The target is a HigA family antidote protein, the antitoxin of a bacterial toxin–antitoxin module, and the binder is a 126-residue nanobody. All binding described here, structures and outcomes alike, is computationally predicted rather than measured.

Target sequence: MTTIQGVDPKMIANNLEPAFPTHPGVILKEEIEYRGISQCKLAEQMGIAYSALNEILNGRRPLTEKTALLFEAALGVEVEPLLSLQTRFNIRKMREDVLFQERLNSIRVVYHVNK

Starting nanobody: QVQLQESGGGLVQAGGSLRLSCAASERTLRYYNMGWFRQGPGKEREFAAAIDRRGRSTYYADSVKGRFTISRDNDKNTVYLQMNSLKPDDTAVYYCAASLEPASVFQQPGFPADYWGQGTQVTVSS

Numbering is sequential along each chain and follows no antibody scheme. The site comprises the target's N-terminal stretch from K10 to T22, a helix bearing I27, E30, E31, Y34 and R35, a loop from G76 to E78, and a helix bearing P81, L82, L85 and R88. Each trial makes substitutions in the incumbent, the best nanobody so far.

## Trial 1: R27M+L100Y+P109H+G110K

In the starting binder, R27 of CDR1 forms a salt bridge with target E78, and L100 of CDR3 nestles among target I27, P81, L82 and L85. P109 and G110, also in CDR3, make no stable contact. The combined substitutions register as a predicted regression from the incumbent. The variant cannot be placed reliably on the target. Tyrosine may crowd the hydrophobic patch, or the salt bridge may be missed, but no single substitution can be blamed.

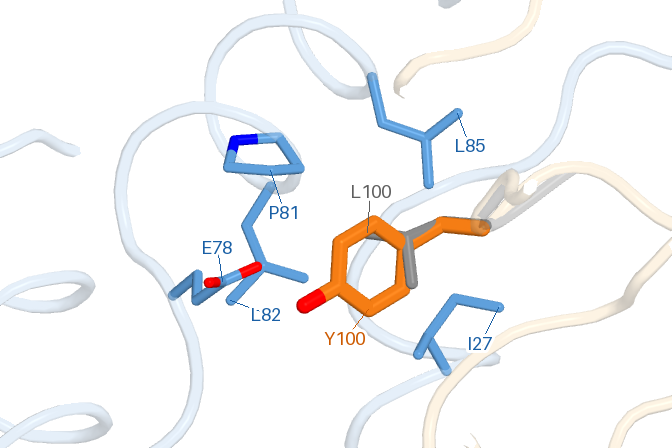
L100Y laid onto the earlier pose, with the old side chain gray, the new one orange and target I27, E78, P81, L82 and L85 blue. In every panel, a dashed line is a polar contact in that particular model; some don't hold up in repeat predictions, and the text doesn't count them.

## Trial 2: E101K

E101 of CDR3 hydrogen-bonds to target T22, lies against L85 and forms a salt bridge with R88. The binder carrying E101K is predicted to underperform the incumbent. No dependable binding arrangement emerges, plausibly because lysine turns attraction to target R88 into repulsion.

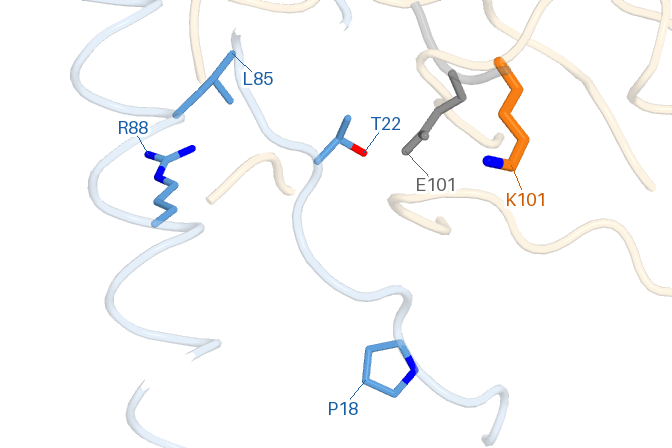
E101K with target P18, T22, L85 and R88.

## Trial 3: R53Q

R53 of CDR2 rests against target I27 and forms a salt bridge with E30. If R53Q is made, the binder is expected to bind worse. Its position on the target becomes uncertain. Glutamine is polar but shorter and neutral, which suggests that arginine's reach or charge matters here.

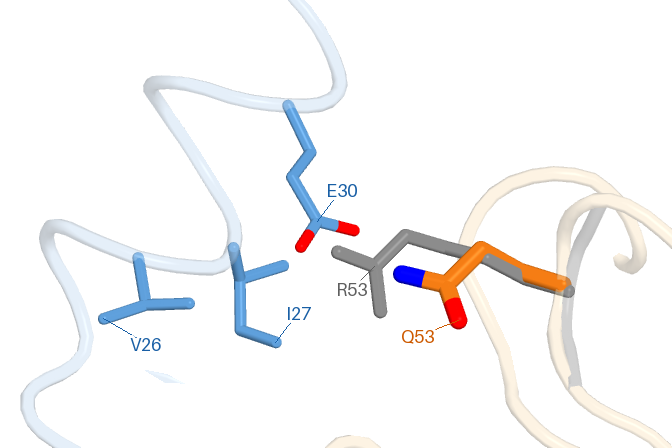
R53Q laid onto the earlier pose, with target V26, I27 and E30.

## Trial 4: Y115V

Y115, at the end of CDR3, leans on target P81. Carrying Y115V, the binder is predicted to be about as strong as the incumbent, which is retained. Valine makes no lasting contact, but binder Y31 gains hydrogen bonds to target R35 and the L75 backbone, and binder R54 meets target Y34. These gains may offset the loss, or the tyrosine may contribute little.

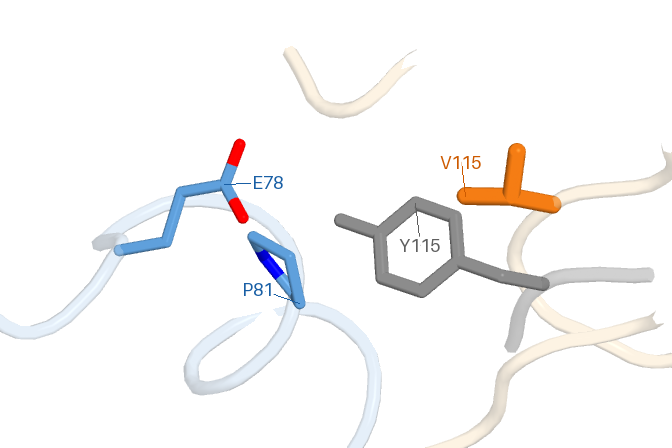
Y115V with target E78 and P81.

## Trial 5: E101Y

Tyrosine now replaces the CDR3 glutamate that engages target T22, L85 and R88. The predicted binding of this variant is weaker than that of the incumbent, and its placement is unresolved. Since both a cation and a neutral aromatic fall short, the likely common cause is loss of the carboxylate.

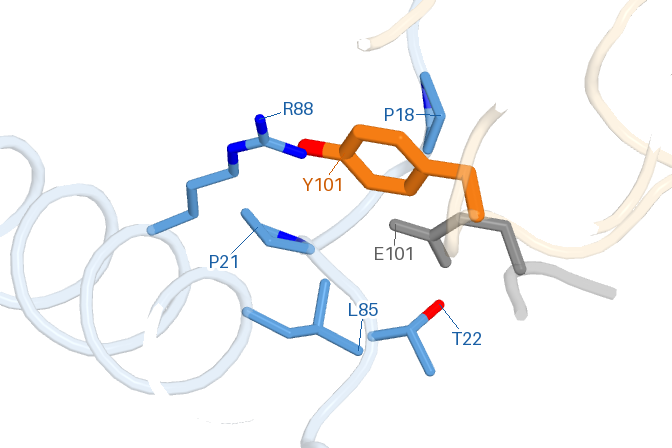
E101Y with target P18, P21, T22, L85 and R88.

## Trial 6: Q108D

Q108 of CDR3 only grazes target E17 and A19. Q108D is a predicted improvement on the incumbent and is carried forward. The aspartate has no consistent partner, but binder R54 now contacts target Y34, binder E101 target P21, and binder V105 target F20. The benefit may therefore be indirect, arising from how the loop settles.

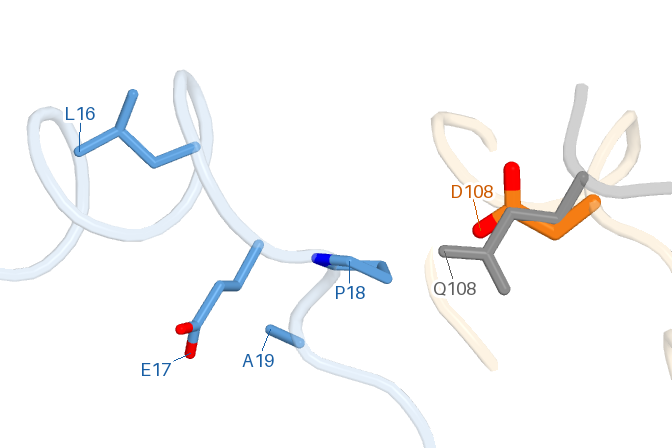
Q108D with target L16, E17, P18 and A19.

## Trial 7: D114L

In the new incumbent, D114 of CDR3 forms a salt bridge with target R88. With D114L, the binder underperforms the incumbent in predicted binding by a wide margin. No convincing placement is found. Leucine cannot pair with arginine, and removing aspartate from the base of CDR3 may also disturb the loop's shape.

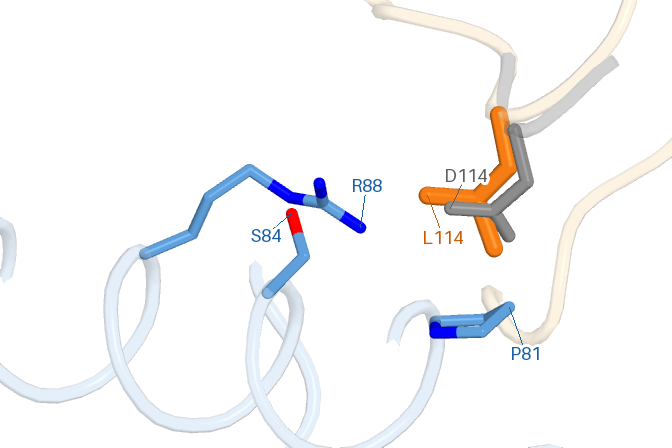
D114L laid onto the earlier pose, with target P81, S84 and R88.

## Trial 8: R54L

R54 of CDR2 forms a salt bridge with target E31 and lies along Y34. If leucine takes its place, the binder is predicted to bind worse. L54 still touches target Y34, but the salt bridge disappears, as does the contact of binder P112 with target R88. Nonpolar contact alone seems not to replace the charge pairing in this pose.

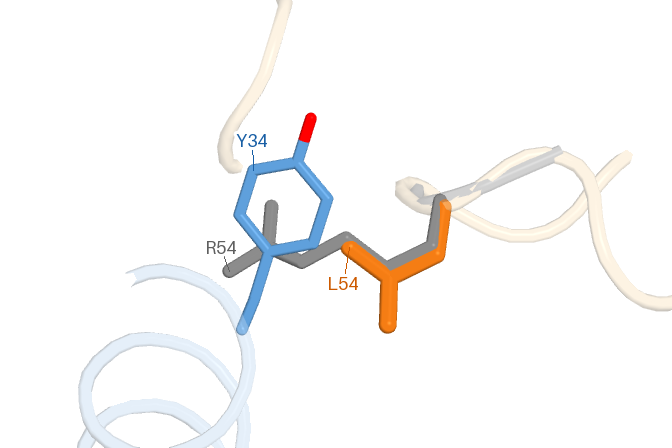
R54L beside target Y34, with the old binder laid onto the new pose.

## Trial 9: Y31R

Y31 of CDR1 sits against target E31 and V77 and hydrogen-bonds to the G76 backbone. Carrying Y31R, the nanobody is predicted to be a stronger binder, and it becomes the incumbent.

The pose shifts, with R31 lying against target I27, E31 and V77 and forming salt bridges to target E31 and E78. Binder V2 gains contact with target E78, and binder E101 fits closer against target R88. Meanwhile, binder R27 loses its bridge to target E78, and binder R54 releases target E31 and Y34. An arginine spanning these glutamates apparently outweighs both the losses and the nearby positive charge of target R35.

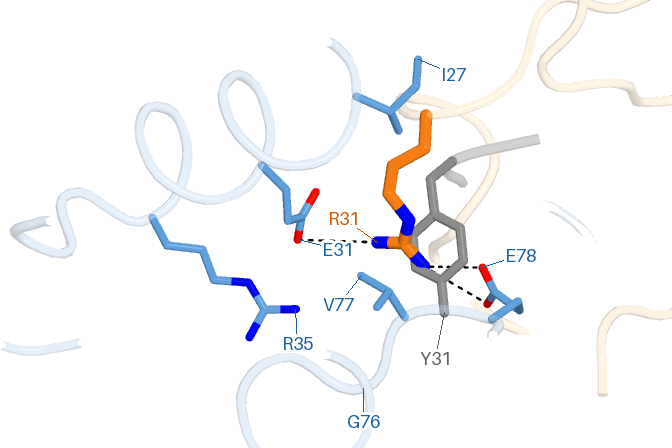
Y31R with target I27, E31, R35, G76, V77 and E78.

## Trial 10: R30W

R30 of CDR1 pairs with target E31 and contacts Y34, close to the like charge of target R35. For the R30W variant, computed binding is far weaker than that of the incumbent. In a shifted pose, tryptophan merely brushes target E31, R35, L75 and G76. Binder R31 loses its bridge to target E31 and its contact with I27, though it gains a hydrogen bond to the G76 backbone. Binder R53 and R54 pair with target E31 instead, which seems a poor substitute for the CDR1 arrangement.

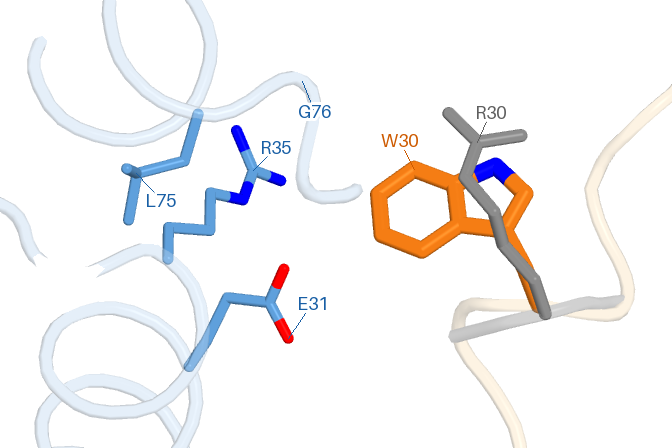
R30W with target E31, R35, L75 and G76, the old binder laid onto the new pose.

## Trial 11: S104N

S104 of CDR3 makes only glancing contact with target A19. S104N brings essentially no predicted change from the incumbent and is not adopted. Asparagine touches the same alanine just as lightly, as might be expected of a polar exchange at the rim of the interface.

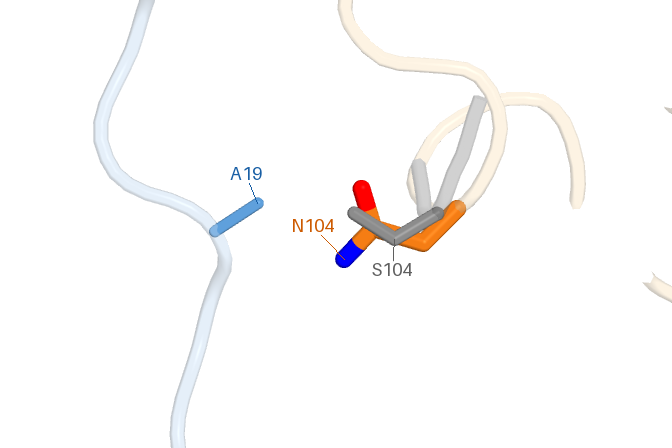
S104N with target A19.

## Trial 12: D108W

The aspartate introduced at CDR3 position 108 still has no stable target contact. The binder carrying D108W is predicted to outperform the incumbent and replaces it. Tryptophan settles against target M11 and the pose shifts. Binder R31 gains a hydrogen bond to the target G76 backbone, while both R31 and R53 of the binder leave target I27. The large ring probably reaches nonpolar surface that neither glutamine nor aspartate uses.

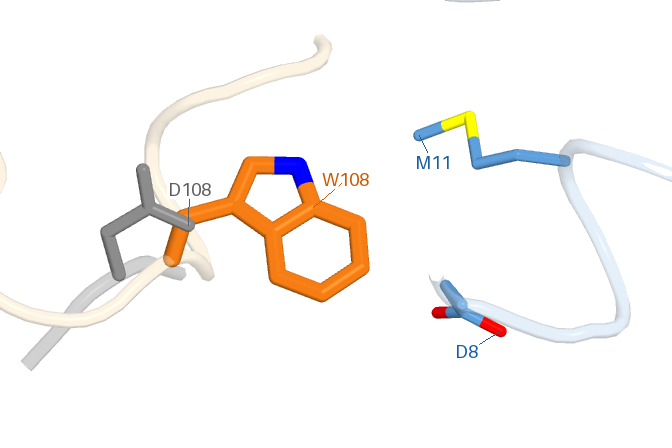
D108W with target D8 and M11.

## Trial 13: T28S+N33S+P102S+V105F

T28 and N33 of CDR1 have no persistent target partners. In CDR3, P102 skims target A19, F20 and T22, while V105 rests on target P18 and F20. If these substitutions are made together, the binder is expected to bind better, and all four are carried forward.

F105 lies against target M11, A19 and P21. Of the serines, S28 grazes target E78, S102 grazes target T22, and S33 remains unengaged. Binder R53 regains target I27, although binder E101 and P112 lose packing against target R88. Broader hydrophobic coverage by phenylalanine is one possible explanation, but no variant separates its effect from that of the serines.

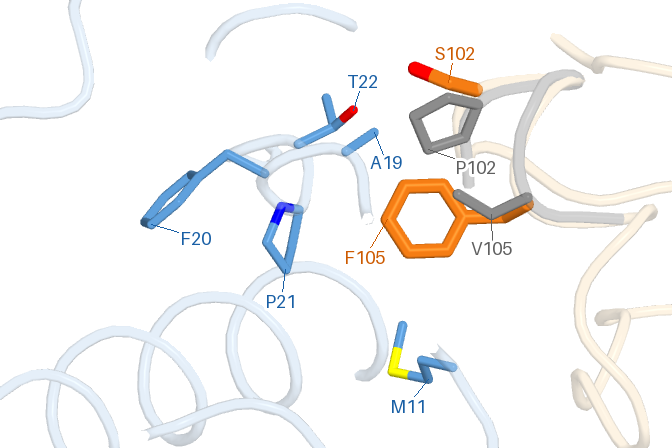
V105F and P102S with target M11, A19, F20, P21 and T22, the old binder laid onto the new pose.

## Trial 14: Y32A

Y32 of CDR1 presses against target E78 and hydrogen-bonds to it. Carrying Y32A, the nanobody is predicted to be a far weaker binder than the incumbent. Alanine makes no stable contact, binder V2 leaves target E78, and binder R31 loses target V77 and its bridge to E78. A new hydrogen bond from binder Y115 to that glutamate does not compensate. Y32 thus appears to organize the contacts around this target loop.

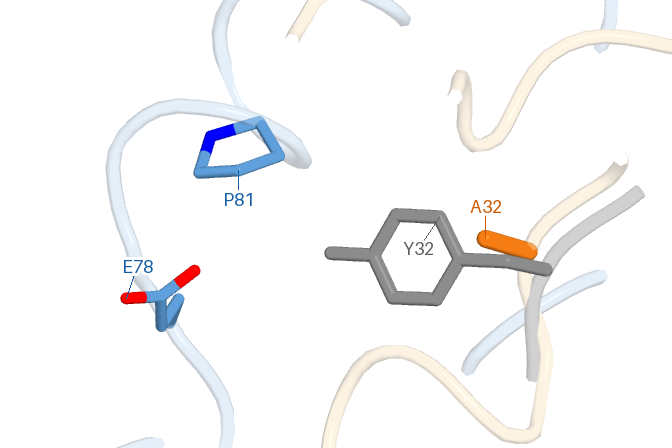
Y32A with target E78 and P81.

## Trial 15: Y115F

This substitution removes the hydroxyl from the CDR3 tyrosine resting on target P81. The variant's modelled binding is on par with that of the incumbent, so tyrosine stays. Phenylalanine preserves the proline contact. Together with the earlier tolerance of valine, this suggests an undemanding position.

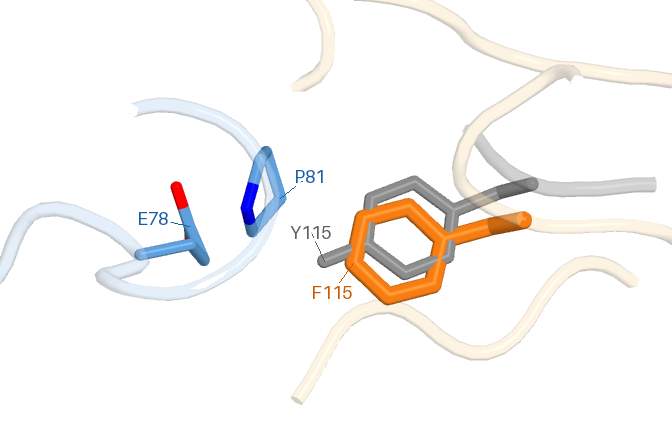
Y115F with target E78 and P81.

## Trial 16: D114E

In the present incumbent, D114 of CDR3 abuts target P81. D114E is a predicted regression and is set aside. Glutamate keeps that contact and binder R31 regains target I27, but binder V2 parts from target E78 and binder F111 from target R88. Since leucine also fares poorly, the position probably favors both aspartate's charge and its short length.

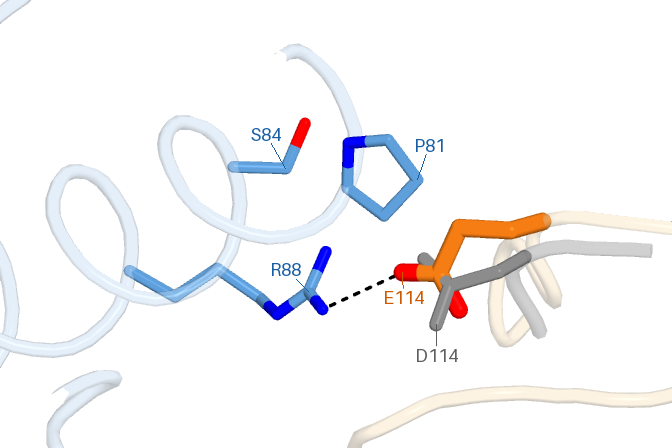
D114E with target P81, S84 and R88.

## The resulting design

The best design is that of trial 13, which carries T28S+Y31R+N33S+P102S+V105F+Q108W relative to the start. It is predicted to bind far better than the starting nanobody, and its interface is modelled with confidence.

Final nanobody: QVQLQESGGGLVQAGGSLRLSCAASERSLRRYSMGWFRQGPGKEREFAAAIDRRGRSTYYADSVKGRFTISRDNDKNTVYLQMNSLKPDDTAVYYCAASLESASFFQWPGFPADYWGQGTQVTVSS

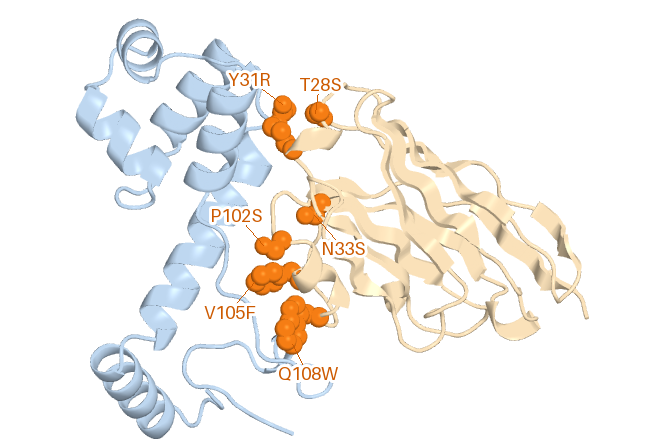
The whole final complex, with the target pale blue, the binder pale orange and the side chains that differ from the start as orange spheres.

The predictions favor a binder that meets the target's acidic residues with arginines: R30 and R31 at target E31, R31 also at target E78, and R53 at target E30. Binder Y32 supports this arrangement with a ring and a hydrogen bond at target E78. In CDR3, they favor glutamate at 101, engaging target T22 and R88, and aspartate at 114.

Nonpolar side chains complete the modelled interface. Binder L100 covers target I27, P81, L82 and L85, while the binder's aromatic F105 and W108 cover target M11, I12, P18, A19 and P21. Of these binder positions, only 108 is tested alone. Positions 104 and 115 tolerate the substitutions tried, without gain.

The predictions disfavor removing the charges at binder positions 30, 53, 101 and 114, or at 54 while it pairs with the target, as well as lengthening D114 or truncating Y32. Aromatic bulk is favored facing target M11, but not where it replaces a salt bridge.